The binder covered a surface of the putative septation protein SpoVG, from Onion yellows phytoplasma, where hydrophobic strand residues lay among basic side chains, bordered by loops and a helix.

Target sequence: MKVTDVKIRKINGESRLRGVSSITFENQFVVNDIRIIEGERGIFIAMPSRKTSKGNFRDIAHPINSETRQLIENCIKTKYQDLLDNPPQEEDFSQNSEN

Starting 94-residue minibinder: GVDEIDIVVAGVLVRMVLLDPDEPDAWAAVAYPANGKDKDGGRYYTAERFVDEDTNTITATVYDKNDNVVATATVNLDDPSDYTATEYDAYGNQ

Co-folded model of the target and the binder:
């Protein structure tokens, strides 16, 4: 199974949330709302979750083996580090959208 | 206030982080094998979490890849050293 795209929206602020990612597999399937989180031991990746009717939060999309987990985490961490090392230009996005 | 909790229970590292200090239930939780890998080529765990605002506690429930509960941990957010943890065998027994 191949990762064919990774997109990251960096989040600036006082929280430990550093970005939200999407990952595309085989140019066919996307998982959104993957969270990039700054902890004391460095960045870790949390899969999207939803609050259940009981009030618990549970992952709604996730790997089921360590190989796939490592693939997802490495792809996102690599892209995230690349964005830190090579910030986007002030960009062709409109400054008029104000971020 | 407490904004990051790392607990090892049943050989699983459970990490929980508060993502928004203004929202008491805005936590993320992940679970990893505590030694970085396990004997079956890397076990996978998920962590379900629940914040109880009445008691100011957070509870993590750790599932294996087959949705069996392997551990729970409840942490007092007013005193994180005051926590309880329970381990379960393959049949859900303590």
């Amino acid at each position: 199974m191949k990762v064919t795209d990774v997109k990251i929206r960096k989040i600036n602020g006082e929280s430990r949330l550093r970005g939200v990612s999407s990952i595309t597999f085989e140019n066919q399937f996307v998982v959104n709302d993957i969270r990039i989180i700054e902890g004391e031991r460095g960045i870790f990746i949390a899969m999207p979750s939803r609050k259940t009717s009981k009030g618990n939060f549970r992952d709604i999309a996730h790997p089921i083996n360590s190989e796939t987990r490592q693939l997802i985490e490495n792809c996102i961490k690599t892209k995230y580090q690349d964005l830190l090392d090579n910030p986007p230009q002030e960009e062709d996005f409109s400054q008029n959208s104000e971020n | 206030g407490v904004d990051e909790i790392d607990i090892v229970v049943a050989g699983v590292l459970v990490r929980m982080v508060l993502l928004d200090p203004d929202e008491p239930d805005a936590w993320a939780a992940v679970a990893y094998p505590a030694n970085g890998k396990d004997k079956d080529g890397g076990r996978y765990y998920t962590a379900e979490r629940f914040v109880d605002e009445d008691t100011n506690t957070i509870t993590a429930t750790v599932y294996d890849k087959n949705d069996n509960v392997v551990a729970t941990a409840t942490v007092n957010l007013d005193d994180p050293s005051d926590y309880t943890a329970t381990e379960y065998d393959a049949y859900g027994n303590q």

All structures were modelled, and every effect on binding was predicted from them rather than measured. Each step edited the baseline, meaning the best design so far.

## Step 1: Three strands

L13→W + Y32→S + R49→V ranked far worse than the starting design. Serine in strand 3 lost the tyrosine's contact with target R69 and its hydrogen bond to E73, a plausible cost. Valine kept the backbone pairing with target F57, and tryptophan leaned against R41.

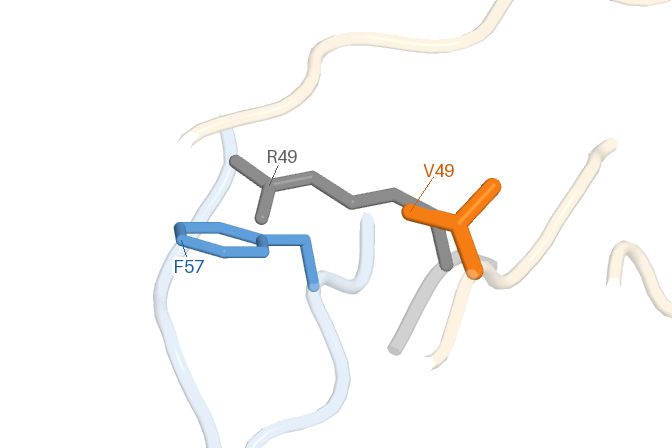
R49→V beside target F57, with the old side chain gray, the new one orange and the target blue. Each close-up shows one of several predicted models, with close polar atoms joined by dashes; only those that persist from model to model count as bonds in the text.

## Step 2: Two aromatics

F50→Q + Y63→W left predicted binding essentially unchanged, and the baseline stood. Glutamine in strand 4 added hydrogen bonds to target N56 and the K54 backbone. Tryptophan lay against target R58 as tyrosine had, while that arginine's salt bridge moved from binder D67 to E48.

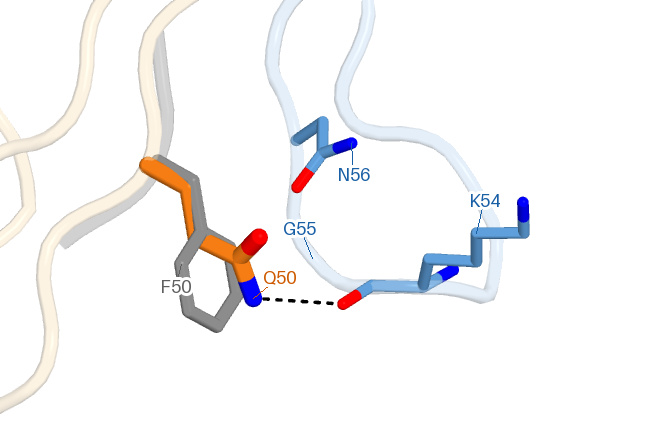
F50→Q with target K54, G55 and N56.

## Step 3: Loop and strand

G42→N + R49→H ranked higher and became the baseline. Loop position 42 lost its backbone hydrogen bond to target S66, while histidine preserved both the backbone pairing and the packing with target F57. These contacts did not explain the gain.

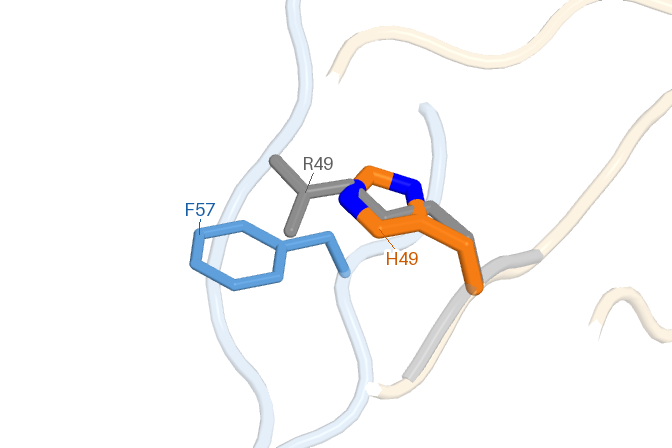
R49→H beside target F57.

## Step 4: Loop aspartates

D3→Y + D25→W scored about level with the baseline and was not kept. The aspartates' salt bridges to target R16 and K51 disappeared. Tryptophan found no lasting partner, but tyrosine settled against target R16 and hydrogen-bonded to E40, perhaps compensating.

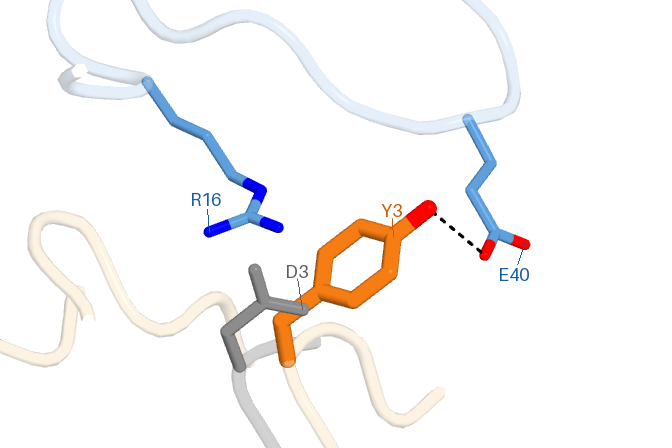
D3→Y with target R16 and E40.

## Step 5: Positions 3 and 49

With D3→E + H49→L, predicted affinity was much lower. Glutamate retained the salt bridge to target R16, although binder E4 lost its own. Leucine held the backbone pairing with target F57 but no longer packed against it. Contacts with target I37 and F44 also fell away, so the damage may have been distributed.

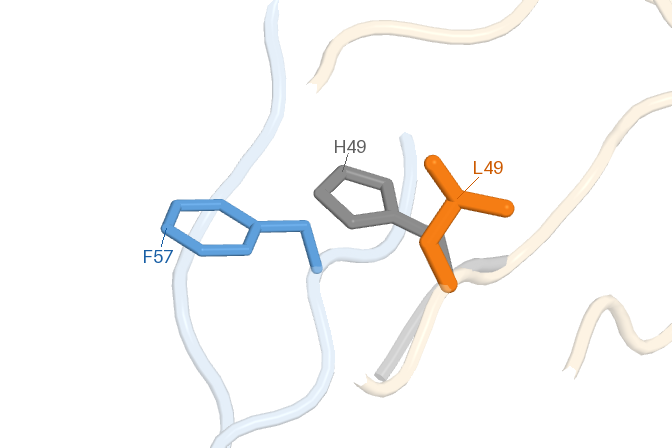
H49→L beside target F57.

## Step 6: Rearranged charges

R43→A + Y63→R + K65→E improved predicted binding and was carried forward. Arginine in strand 5 stayed against target R58 despite their like charges, and binder E48 gained a salt bridge to R58. Loop positions 43 and 65 still only grazed the target. Removing their positive charges may have suited this basic surface, but no edit was tested alone.

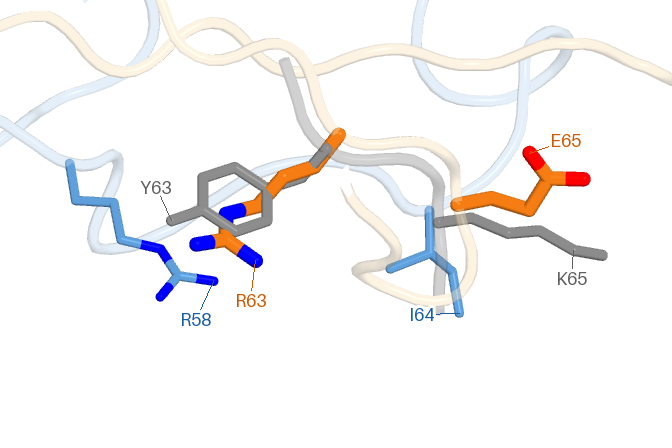
Y63→R + K65→E with target R58 and I64.

## Step 7: Side-chain lengths

E4→D + N42→Q made little difference to the ranking, so the baseline stayed. The shorter acid in strand 1 lost touch with target G39 but kept the R16 salt bridge and the hydrogen bond to the E40 backbone. Glutamine gave up a hydrogen bond that binder N42 made to target S66 in this baseline.

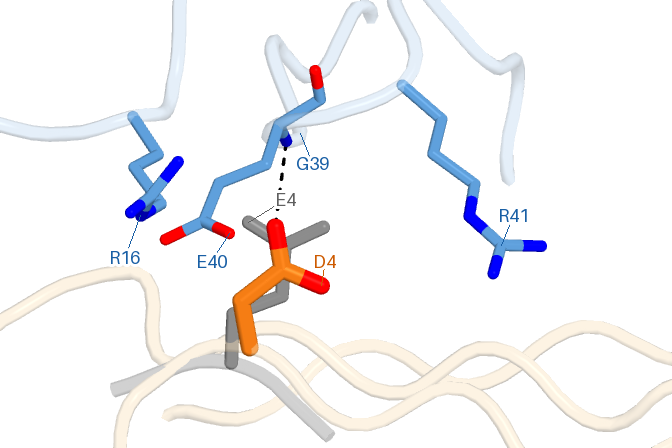
E4→D with target R16, G39, E40 and R41.

## Step 8: Two loops

G41→P + N66→Y scored above the baseline and replaced it. Where glycine had made no stable contact in the baseline, proline's backbone hydrogen-bonded to target S66. Its ring may have stiffened the loop usefully, although the tyrosine, which like the asparagine had no consistent target partner, could have helped indirectly.

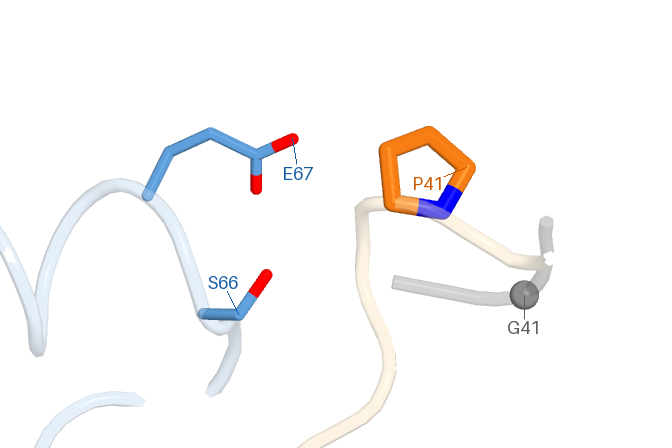
G41→P near target S66 and E67, with the old binder overlaid on the new pose.

## Step 9: Positions 25, 42 and 50

Predicted binding was reduced by D25→Y + N42→L + F50→Q. Tyrosine forfeited the salt bridge to target K51 and the contact with F57, and leucine only brushed target N65, where asparagine had rested. Glutamine's new hydrogen bond to the target's K54 backbone apparently did not make up the difference.

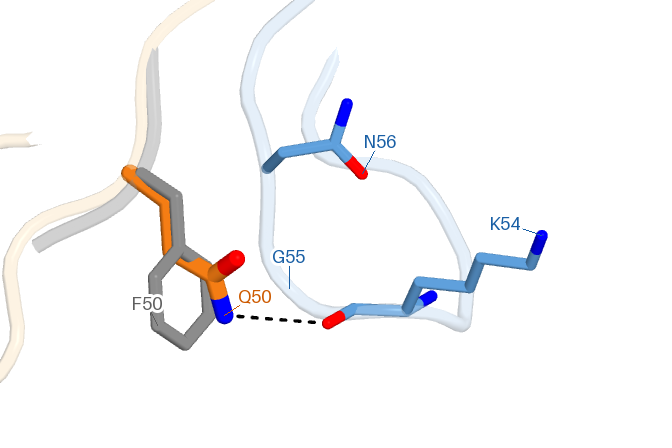
F50→Q beside target K54, G55 and N56.

## Step 10: Positions 6 and 38

After D6→E + D38→G, predicted affinity was about the same, and neither edit was kept. The longer acid in strand 1 turned a glancing contact with target R41 into a salt bridge, while position 38 remained disengaged. Exposed salt bridges often add little, because water competes for both charges.

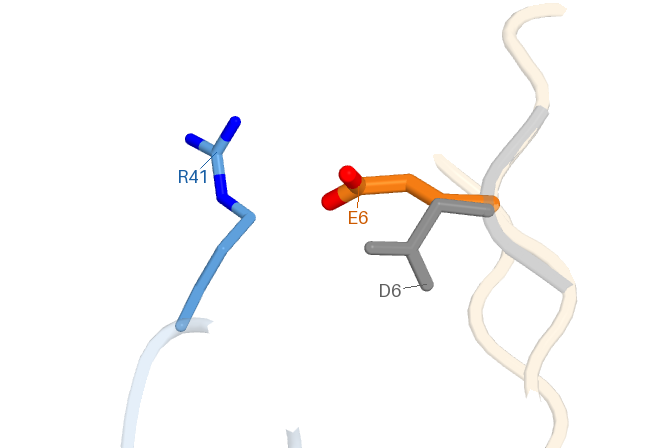
D6→E beside target R41.

## Step 11: Strands 1 and 2

I7→H + R15→F ranked lower. Phenylalanine maintained arginine's contact with target F44 and also reached G39, while neither residue at position 7 engaged the target. The cost may have come from losing the arginine or from disturbing the binder's own packing.

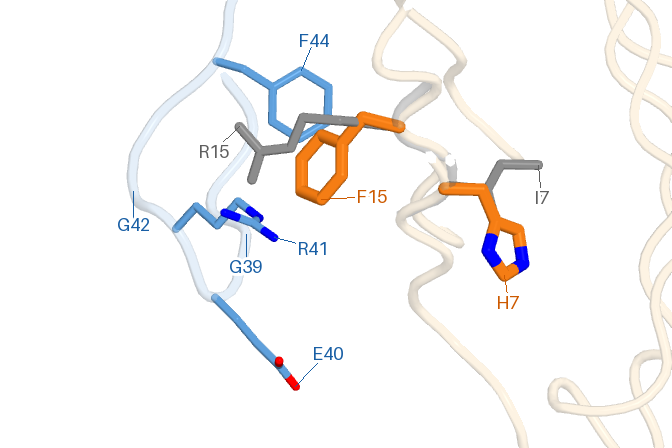
I7→H + R15→F near target G39, R41 and F44.

## Step 12: Positions 4, 28 and 44

E4→S + A28→D + Y44→F scored below the baseline. Phenylalanine preserved the tyrosine's contacts, but serine lost the salt bridge to target R16 and the hydrogen bond to E40. Aspartate in strand 3 paired with target R35 yet put a charge against hydrophobic I37, and binder D25 let go of target K51. Any of these could have contributed.

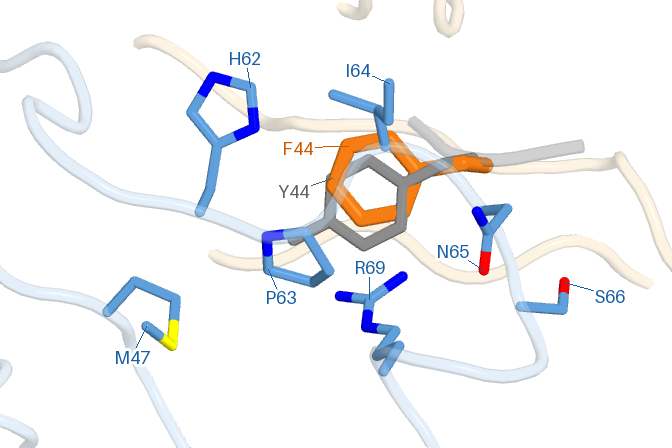
Y44→F with target H62, P63, I64, N65 and R69.

## Step 13: Positions 6 and 15

D6→E + R15→F lowered predicted affinity. Glutamate again bridged to target R41, and phenylalanine touched both R41 and F44, while binder V30 lost contact with F44. Since D6→E had been tolerated in step 10, R15→F, shared with step 11, was the likelier cause.

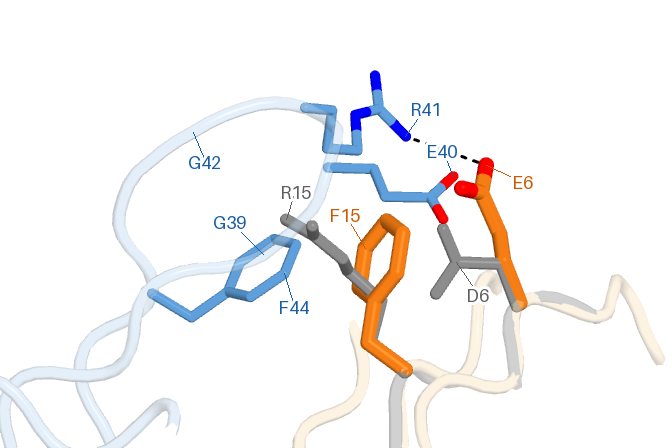
D6→E + R15→F near target G39, R41 and F44.

## Step 14: Positions 41 and 50

P41→G + F50→Q ranked worse. Glycine lost proline's backbone hydrogen bond to target S66, while glutamine again bonded to the target's K54 backbone. This fitted a benefit from a stiffer loop, though the glutamine may have shared the blame.

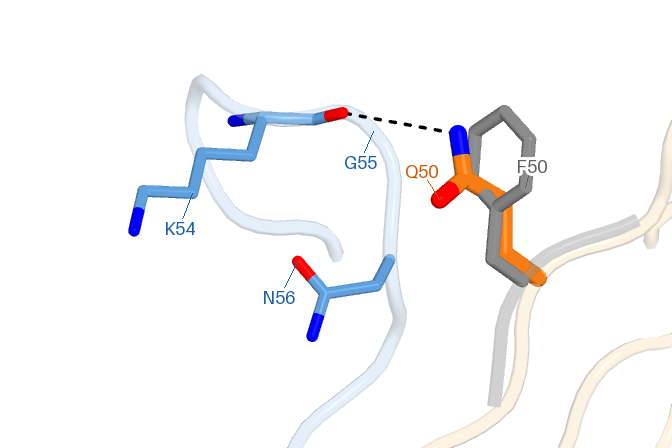
F50→Q near target K54, G55 and N56.

## What the predictions favored

The best design came from step 8 and ranked far better than the start, with a confidently modelled interface. It carried G41→P + G42→N + R43→A + R49→H + Y63→R + K65→E + N66→Y.

Final sequence: GVDEIDIVVAGVLVRMVLLDPDEPDAWAAVAYPANGKDKDPNAYYTAEHFVDEDTNTITATVRDEYDNVVATATVNLDDPSDYTATEYDAYGNQ

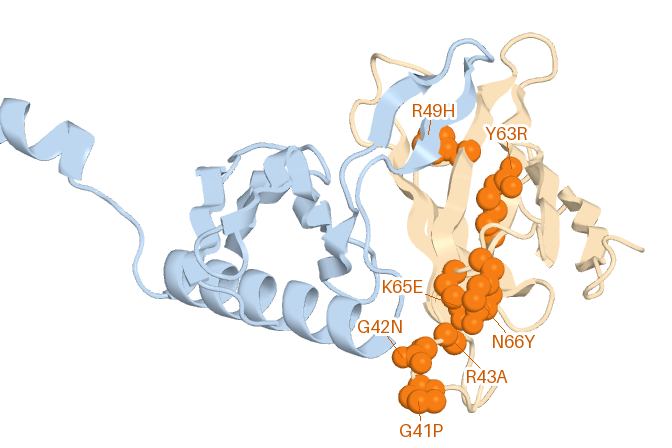
The final complex, with the target pale blue, the binder pale orange and side chains that differ from the start as orange spheres.

The modelled interface rested on nonpolar binder residues V17, L19 and V30 over the target's I37, F44 and A46 patch. Binder aromatics extended it, with Y32 at target R69 and E73, Y44 along target H62 to N65, and F50 at target G55 and N56. Binder acids met the target's bases: D3 and E4 at R16, D25 at K51, and E48 and D67 at R58.

Although edits always came in groups, the predictions favored designs with proline at 41, asparagine at 42, histidine at 49 against target F57, arginine at 63, and no positive charge at 43 or 65. They disfavored designs with an aliphatic residue at 49, serine at 4 or 32, aspartate at 28, or phenylalanine at 15, and an extra hydrogen bond or salt bridge was no guarantee of better predicted binding.